Fitting a nanobody to a hydrophobic site on a polyketide cyclase

The site considered here, on a polyketide cyclase from Burkholderiales, is largely hydrophobic, with a few charged and polar groups among its helices, strands and loops. A binder must cover the nonpolar surface without crowding it or leaving buried polar groups unpaired. All structures and outcomes below come from computational prediction, not measurement, and real binding may differ.

The target sequence is: MPDSRRSYFYRNDREIPKLAHIEESIHIAVPPMVIDQIWSEVDRWHLWDPDTKQARLNGPFAAGTQGRIVPNKGMGIPMVVTERTAGRSFTVEGYIPLFRIHFEHTVAAVDGGAEVVHRVWFTGALAFLFGPGVAKQVRHGLPKTMRSLKAYAEKRHAALHDGEVDGAKATIA

The starting nanobody is: QLQLVESGGGLVQAGGSMRLSCAASRNILGYIVGWHRQAPGKQRELVAKILLIMTEYADSVKGRFTISRDNTKNTVYLQMNSLKVEDTAVYYCAANFFFSDKEYWGQGTQVTVSS

A model of the two together, with the target as the first chain:
């Protein structure tokens, strides 16, 4: 019987060249649910992702749902949600013929808030051609996207916290 | 560096057809290649672009213009049919590698549509 971990690990290590695997993490002082809600608002990704002009899904935020992402410069490309675990993760693939960009997102509770990890890698027969250039852009841009997400999420959450604090003051006073 | 040379422009009567060519100095497989135009006194606008087999068009030219490529010649074409006087402009070829901010531009070719 094959090891169950083989199906779990996805076979890109042997069948599709990996030209780049970029990972960035950031601590965000909000509950993981706030991050997950921001992710689920796909049509609002342009508010925190400085590289996105527009994004949409043609259905629910779930595995298999297709959509489109339009970068600030260049050509809009189709995307598909390939994994969604509410409150924890999602993955989308942006694709053109023979080239796919995988964008994995995870969030976990940690002391003082959430740890958010974004991972990017490439697959397809043309990954050797496009991968190095895309990897350079992603390594430059992803830290900025992560900082922008942090600022956006903490501002959104602070509005709720200020309201709760104001309510508590009024009750006590 | 990538060099782009446009050709095929000139004078044409309204309702006529014309094909522009954009010859690249090297392989353009991974490039988004597009046609832009600038009429006198107007801002430059995107007309059409192509990446591999994927194409996009401005609404003003849909159904009349077709962008295509011949990778064996490193050339991108703009077939312009049912030309109107308002299509009169300098047409520029531009290219950038997929996900790159670096743009390369040709010198432009004049298209004049007479009534």
């Amino acid at each position: 019987m094959p090891d169950s971990r083989r199906s779990y690990f996805y076979r890109n290590d042997r069948e599709i060249p990996k030209l780049a695997h970029i990972e960035e993490s950031i601590h965000i002082a909000v509950p993981p649910m706030v991050i997950d809600q921001i992710w689920s608002e796909v049509d609002r990704w342009h508010l925190w992702d400085p590289d996105t002009k527009q994004a949409r899904l043609n259905g629910p935020f779930a595995a298999g749902t297709q959509g489109r992402i339009v970068p600030n410069k260049g050509m809009g490309i189709p995307m598909v949600v390939t994994e969604r675990t509410a409150g924890r993760s999602f993955t989308v693939e942006g694709y053109i013929p023979l080239f796919r960009i995988h964008f994995e997102h995870t969030v976990a509770a940690v002391d003082g808030g959430a740890e958010v990890v974004h991972r990017v890698w490439f697959t397809g027969a043309l990954a050797f051609l496009f991968g190095p250039g895309v990897a350079k852009q992603v390594r430059h841009g992803l830290p900025k996207t992560m900082r922008s997400l942090k600022a956006y999420a903490e501002k959104r959450h602070a509005a709720l916290h200020d309201g709760e604090v104001d309510g508590a003051k009024a009750t006590i006073a | 560096q990538l060099q782009l040379v446009e050709s095929g422009g000139g004078l044409v009567q309204a309702g006529g057809s014309m094909r522009l060519s954009c010859a690249a100095s090297r392989n353009i497989l991974g490039y988004i290649v597009g046609w832009h135009r600038q009429a006198p006194g107007k801002q430059r606008e995107l007309v059409a672009k192509i990446l591999l087999i994927m194409t996009e068009y401005a609404d003003s030219v849909k159904g009349r213009f077709t962008i295509s490529r011949d990778n064996t010649k490193n050339t991108v074409y703009l077939q312009m049919n049912s030309l109107k006087v308002e299509d009169t402009a300098v047409y520029y070829c531009a290219a950038n590698f997929f996900f790159s901010d670096k743009e390369y531009w040709g010198q432009g070719t004049q298209v004049t549509v007479s009534s």

Residues are numbered sequentially along each chain, not by an antibody scheme. Each candidate is made from, and compared with, the best design so far, called the template.

Against the starting template, L51F is predicted to give a poorer binder. Binder L51, in CDR2, lies against target M75 and I96. The rigid ring may fit badly in these surroundings, but the candidate cannot be placed reliably on the target.

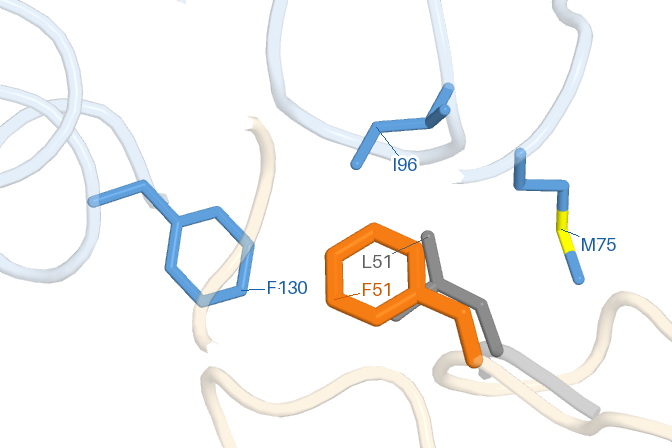
L51F beside target M75, I96 and F130, with the old side chain gray, the new one orange and target residues blue. Each close-up shows one of several predicted models, with close polar atoms joined by dashes; some don't hold up in repeat predictions, and the text doesn't count them.

When introduced together, L51Y/F98D/F99W greatly impair predicted binding. Besides altering binder L51, they replace two CDR3 rings: F98, which touches target I77, I96, F99 and F130, and binder F99, which touches target I101 and V134. No dependable pose emerges. Burying an aspartate among nonpolar residues is probably costly, although the three effects cannot be separated.

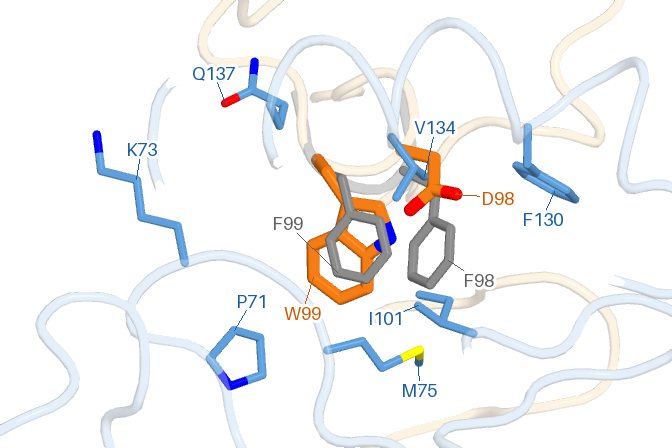
F98D and F99W, laid onto the template's pose, near target M75, I101, F130 and V134.

E56F sharply weakens modelled binding. In CDR2, E56 forms a salt bridge with target R68, hydrogen-bonds to the backbone of target G76 and rests on target M75. Phenylalanine can supply neither polar interaction, which may explain why the candidate finds no convincing orientation.

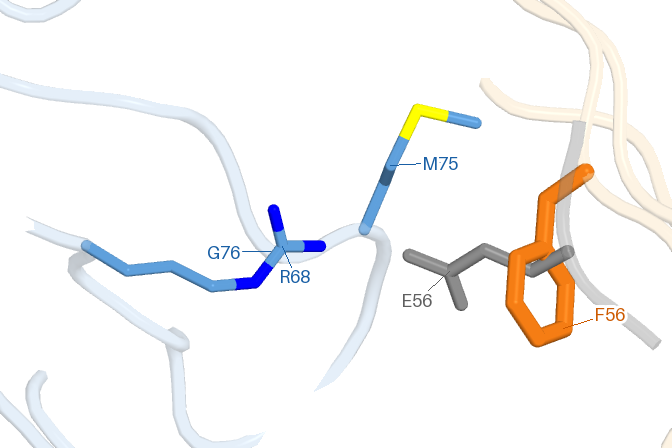
E56F with target R68, M75 and G76.

It would seem that F98T leaves predicted affinity lower. Threonine is small and partly polar, and presumably cannot span target I77, I96, F99 and F130 as the ring does. Its own contacts remain uncertain.

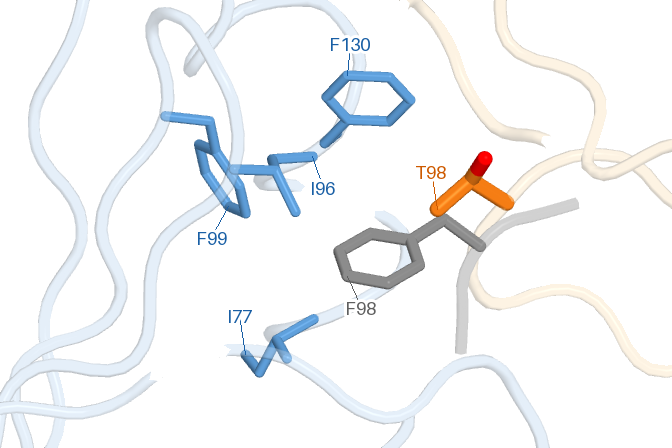
F98T with target I77, I96, F99 and F130.

Relative to the template, G30K/L51W/M54W is expected to make a far poorer binder. In CDR1, G30 only grazes target L129 and F130, while M54 in CDR2 sits against target M75, I77, I96 and P97, sharing partners with binder L51. Three enlargements may overfill the interface, but there is no reliable pose and no single mutation can be blamed.

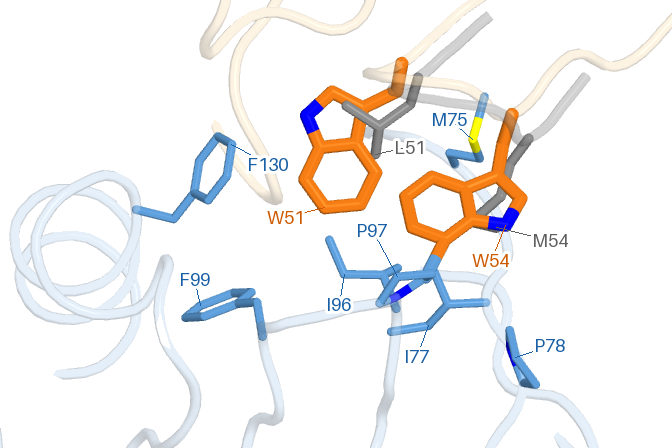
L51W and M54W amid target residues including M75, I77, I96 and P97.

In this binder, E56W impairs computed binding. The complex is again poorly defined. Like phenylalanine, tryptophan lacks the carboxylate that engages target R68 and G76, suggesting that aromatic surface is no substitute for those bonds.

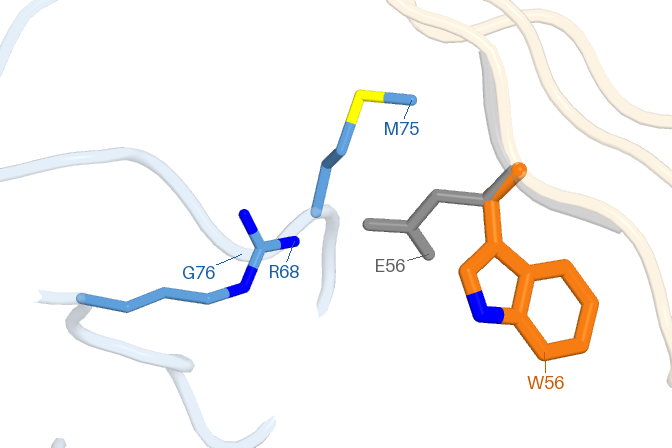
E56W, laid onto the template's pose, with target R68, M75 and G76.

F99G strengthens predicted binding. The binder gives up the ring's contacts with target I101 and V134, and its backbone at G99 gains a hydrogen bond to target Q137. Removing the side chain plausibly lets CDR3 settle against the target helix. This candidate becomes the template.

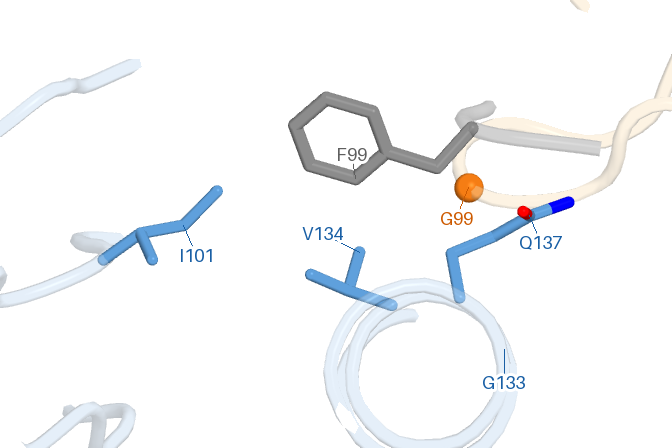
F99G with target I101, G133, V134 and Q137.

L29F appears to raise modelled affinity. This CDR1 leucine touches target L129, whereas phenylalanine also reaches target L126. The wider hydrophobic contact seems to outweigh the loss of one between binder M54 and target P97. L29F joins F99G in the template.

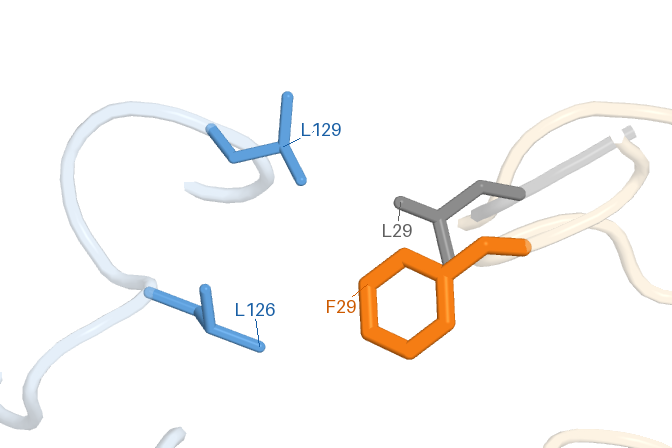
L29F with target L126 and L129.

Against this new template, L52V is predicted to yield a poorer binder. In CDR2, L52 leans on target P97, but valine keeps no stable contact, probably because it is one carbon shorter.

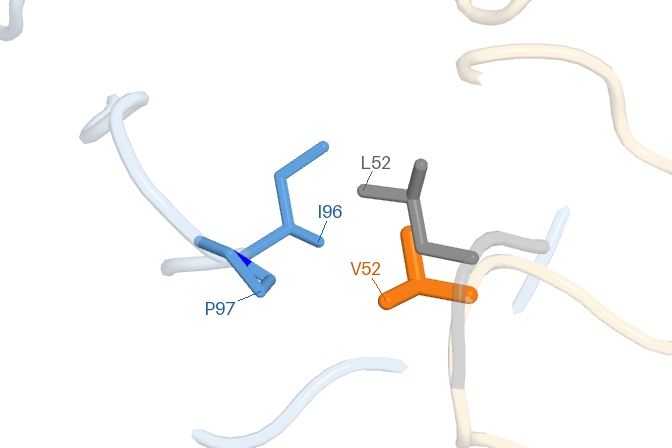
L52V with target I96 and P97.

Introducing K49V severely impairs predicted binding. In CDR2, K49 lies along target M75 and hydrogen-bonds to the backbone of target G74. Valine has neither lysine's reach nor its amino group, a likely reason why no trustworthy pose is found.

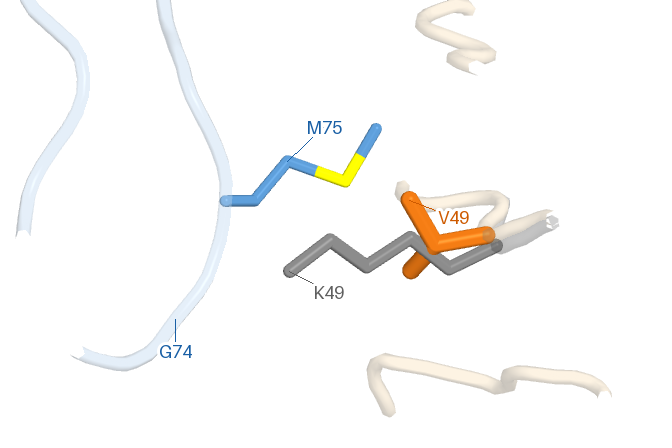
K49V, laid onto the template's pose, with target G74 and M75.

M54W greatly weakens computed binding. Methionine touches target M75, I77 and I96; tryptophan keeps I96 but exchanges the others for target P78 and P97. Binder I32 also loses target G74, which suggests that the bulky indole displaces the nanobody.

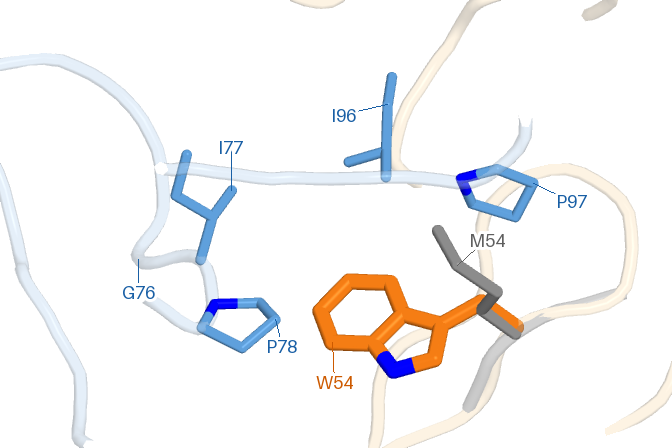
M54W, with the template laid onto the new pose, near target I77, P78, I96 and P97.

F97R would seem to lower predicted affinity. The CDR3 ring rests on target L129 and F130, while arginine merely brushes L129, and the hydrogen bond between binder G99 and target Q137 disappears. A charged side chain is probably a poor match for this nonpolar stretch of helix.

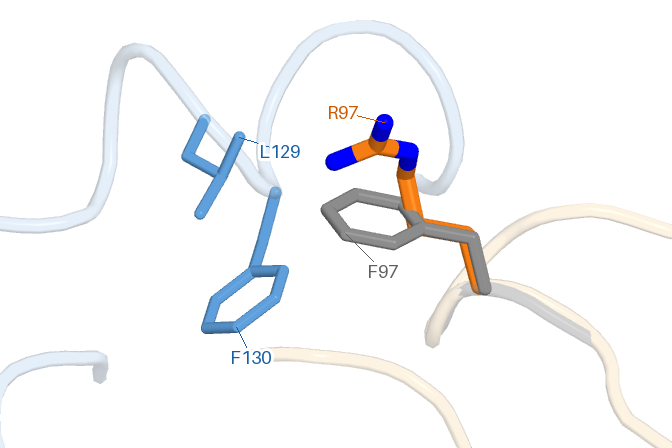
F97R with target L129 and F130.

Compared with the template, F29V is expected to bind less well. Contacts with target L126 and L129 are lost, with nothing lasting in their place. Taken with L29F, this implies that binder position 29 needs reach as well as hydrophobicity.

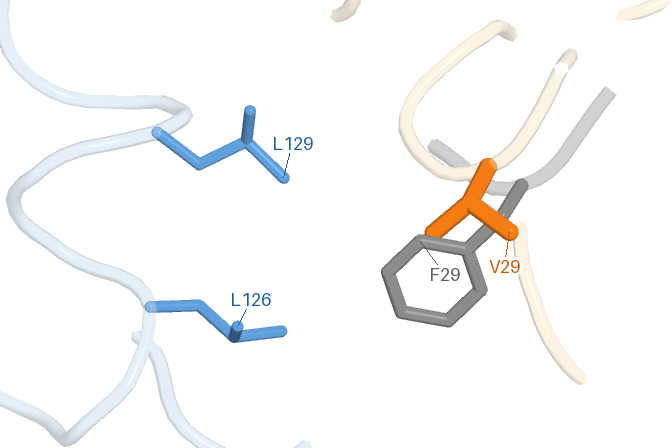
F29V with target L126 and L129.

Placed in the template, F97V impairs modelled binding. Valine is nonpolar, yet holds neither target L129 nor F130. The shared cost of F97V and F97R is therefore likely to be the loss of the broad ring.

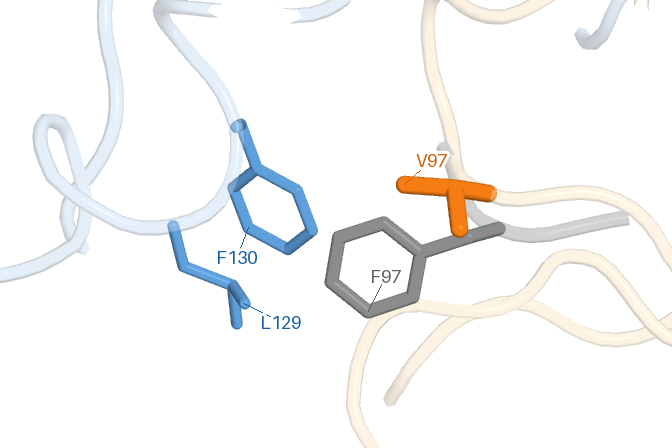
F97V with target L129 and F130.

G99M weakens predicted binding. Methionine retains the backbone hydrogen bond to target Q137 and adds contact with target V134, so the contacts do not explain the result. Glycine may permit a loop conformation that larger residues strain.

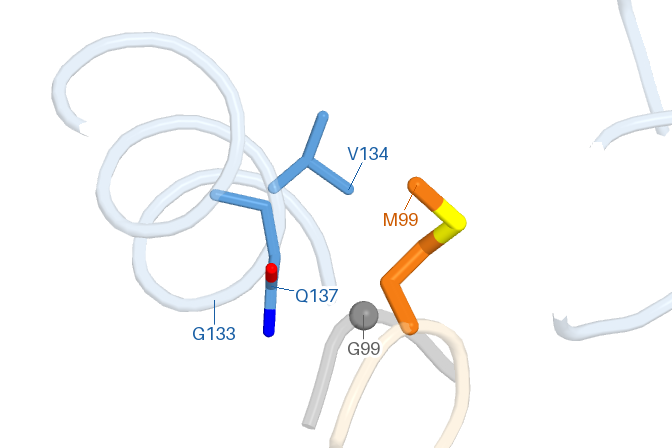
G99M with target G133, V134 and Q137.

It appears that L51F/M54L/S100G leaves computed affinity higher. Binder F51 keeps target M75 and I96, while binder L54 keeps target M75 and I77 and trades I96 for P78. Position 100 in CDR3 only skims target Q137, before and after. Binder L52 loses target P97, and binder F98 loses target I96. Since L51F alone is unfavorable in the starting design, its effect may depend on context, perhaps on room left by the shorter side chain at binder position 54. No mutation can be credited individually, and all three pass into the template.

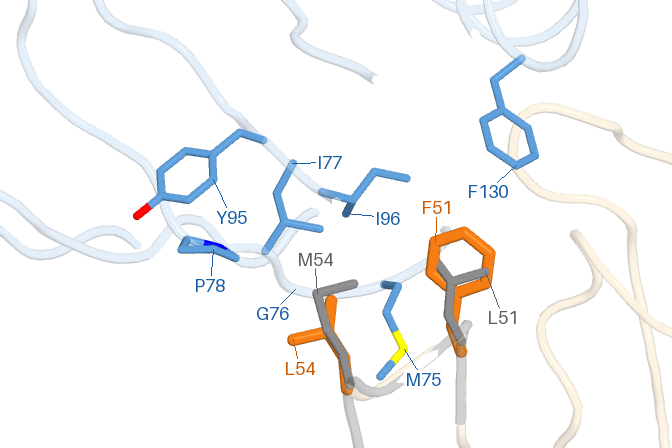
L51F and M54L amid target residues including M75, I77, P78 and I96.

Against that template, E103D is predicted to leave binding about the same. Neither acid makes a persistent target contact from this CDR3 position, so shortening it presumably matters little. The template keeps E103.

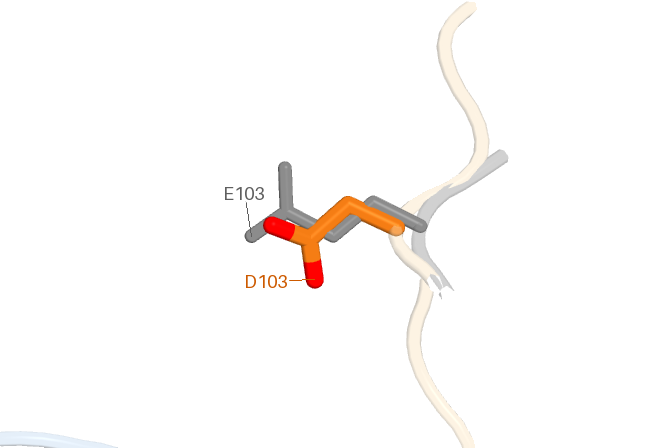
E103D, with no target residue near enough to be drawn.

When combined, F29L/L54M/G99M greatly impair expected binding. Binder residue 29 loses target L129, and binder residue 54 keeps target I77 but exchanges M75 and P78 for I96. Binder M99 touches target I101 and V134 without the hydrogen bond to Q137, and binder F98 loses target V134. The outcome agrees with the single mutations at binder positions 29 and 99, but the share due to L54M is unknown.

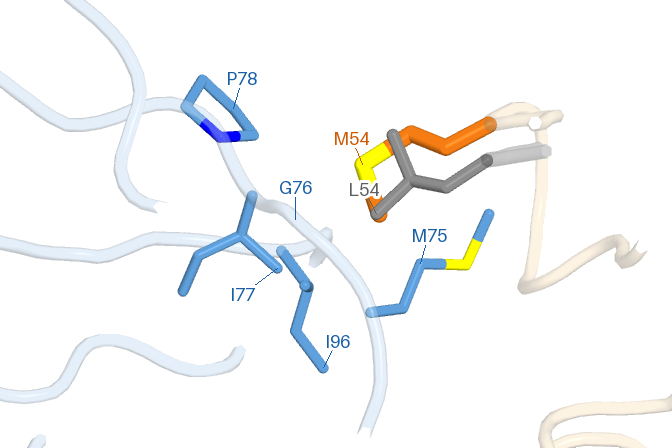
L54M with target M75, G76, I77, P78 and I96.

The best design overall carries L29F/L51F/M54L/F99G/S100G. It is predicted to bind far better than the starting nanobody, with moderate confidence in the modelled interface.

Its sequence is: QLQLVESGGGLVQAGGSMRLSCAASRNIFGYIVGWHRQAPGKQRELVAKIFLILTEYADSVKGRFTISRDNTKNTVYLQMNSLKVEDTAVYYCAANFFGGDKEYWGQGTQVTVSS

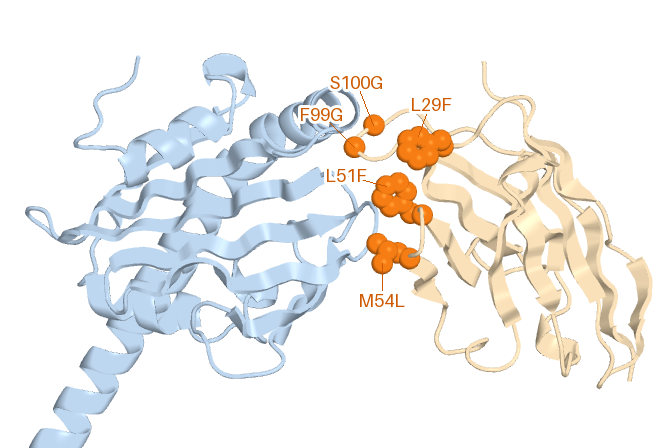
The final complex, with the target pale blue, the binder pale orange and side chains that differ from the start as orange spheres.

The predictions favor a binder that combines well-fitted hydrophobic side chains with a few polar anchors. Toward the target's helical surface they favor aromatic rings: binder F29 on target L129, binder F97 on target L129 and F130, and binder F98 on target F99, F130 and V134. Beside these they prefer glycine at binder position 99, its backbone bonded to target Q137. Across the strands and loops, binder I32, F51, L52 and L54 together cover target G74, M75, I77, P78 and I96, although F51 and L54 are supported only in combination with each other and binder G100. The anchors in CDR2 are a lysine at 49, for the backbone of target G74, and a glutamate at 56, for target R68 and the G76 backbone.

On the binder, the predictions disfavor hydrophobic replacements for those two charged anchors, short branched side chains at 29, 52, 97 and 98, arginine at 97, tryptophan at 54 and bulk at 99. Even on so nonpolar a site, they reward a larger hydrophobic side chain only where it appears to fit.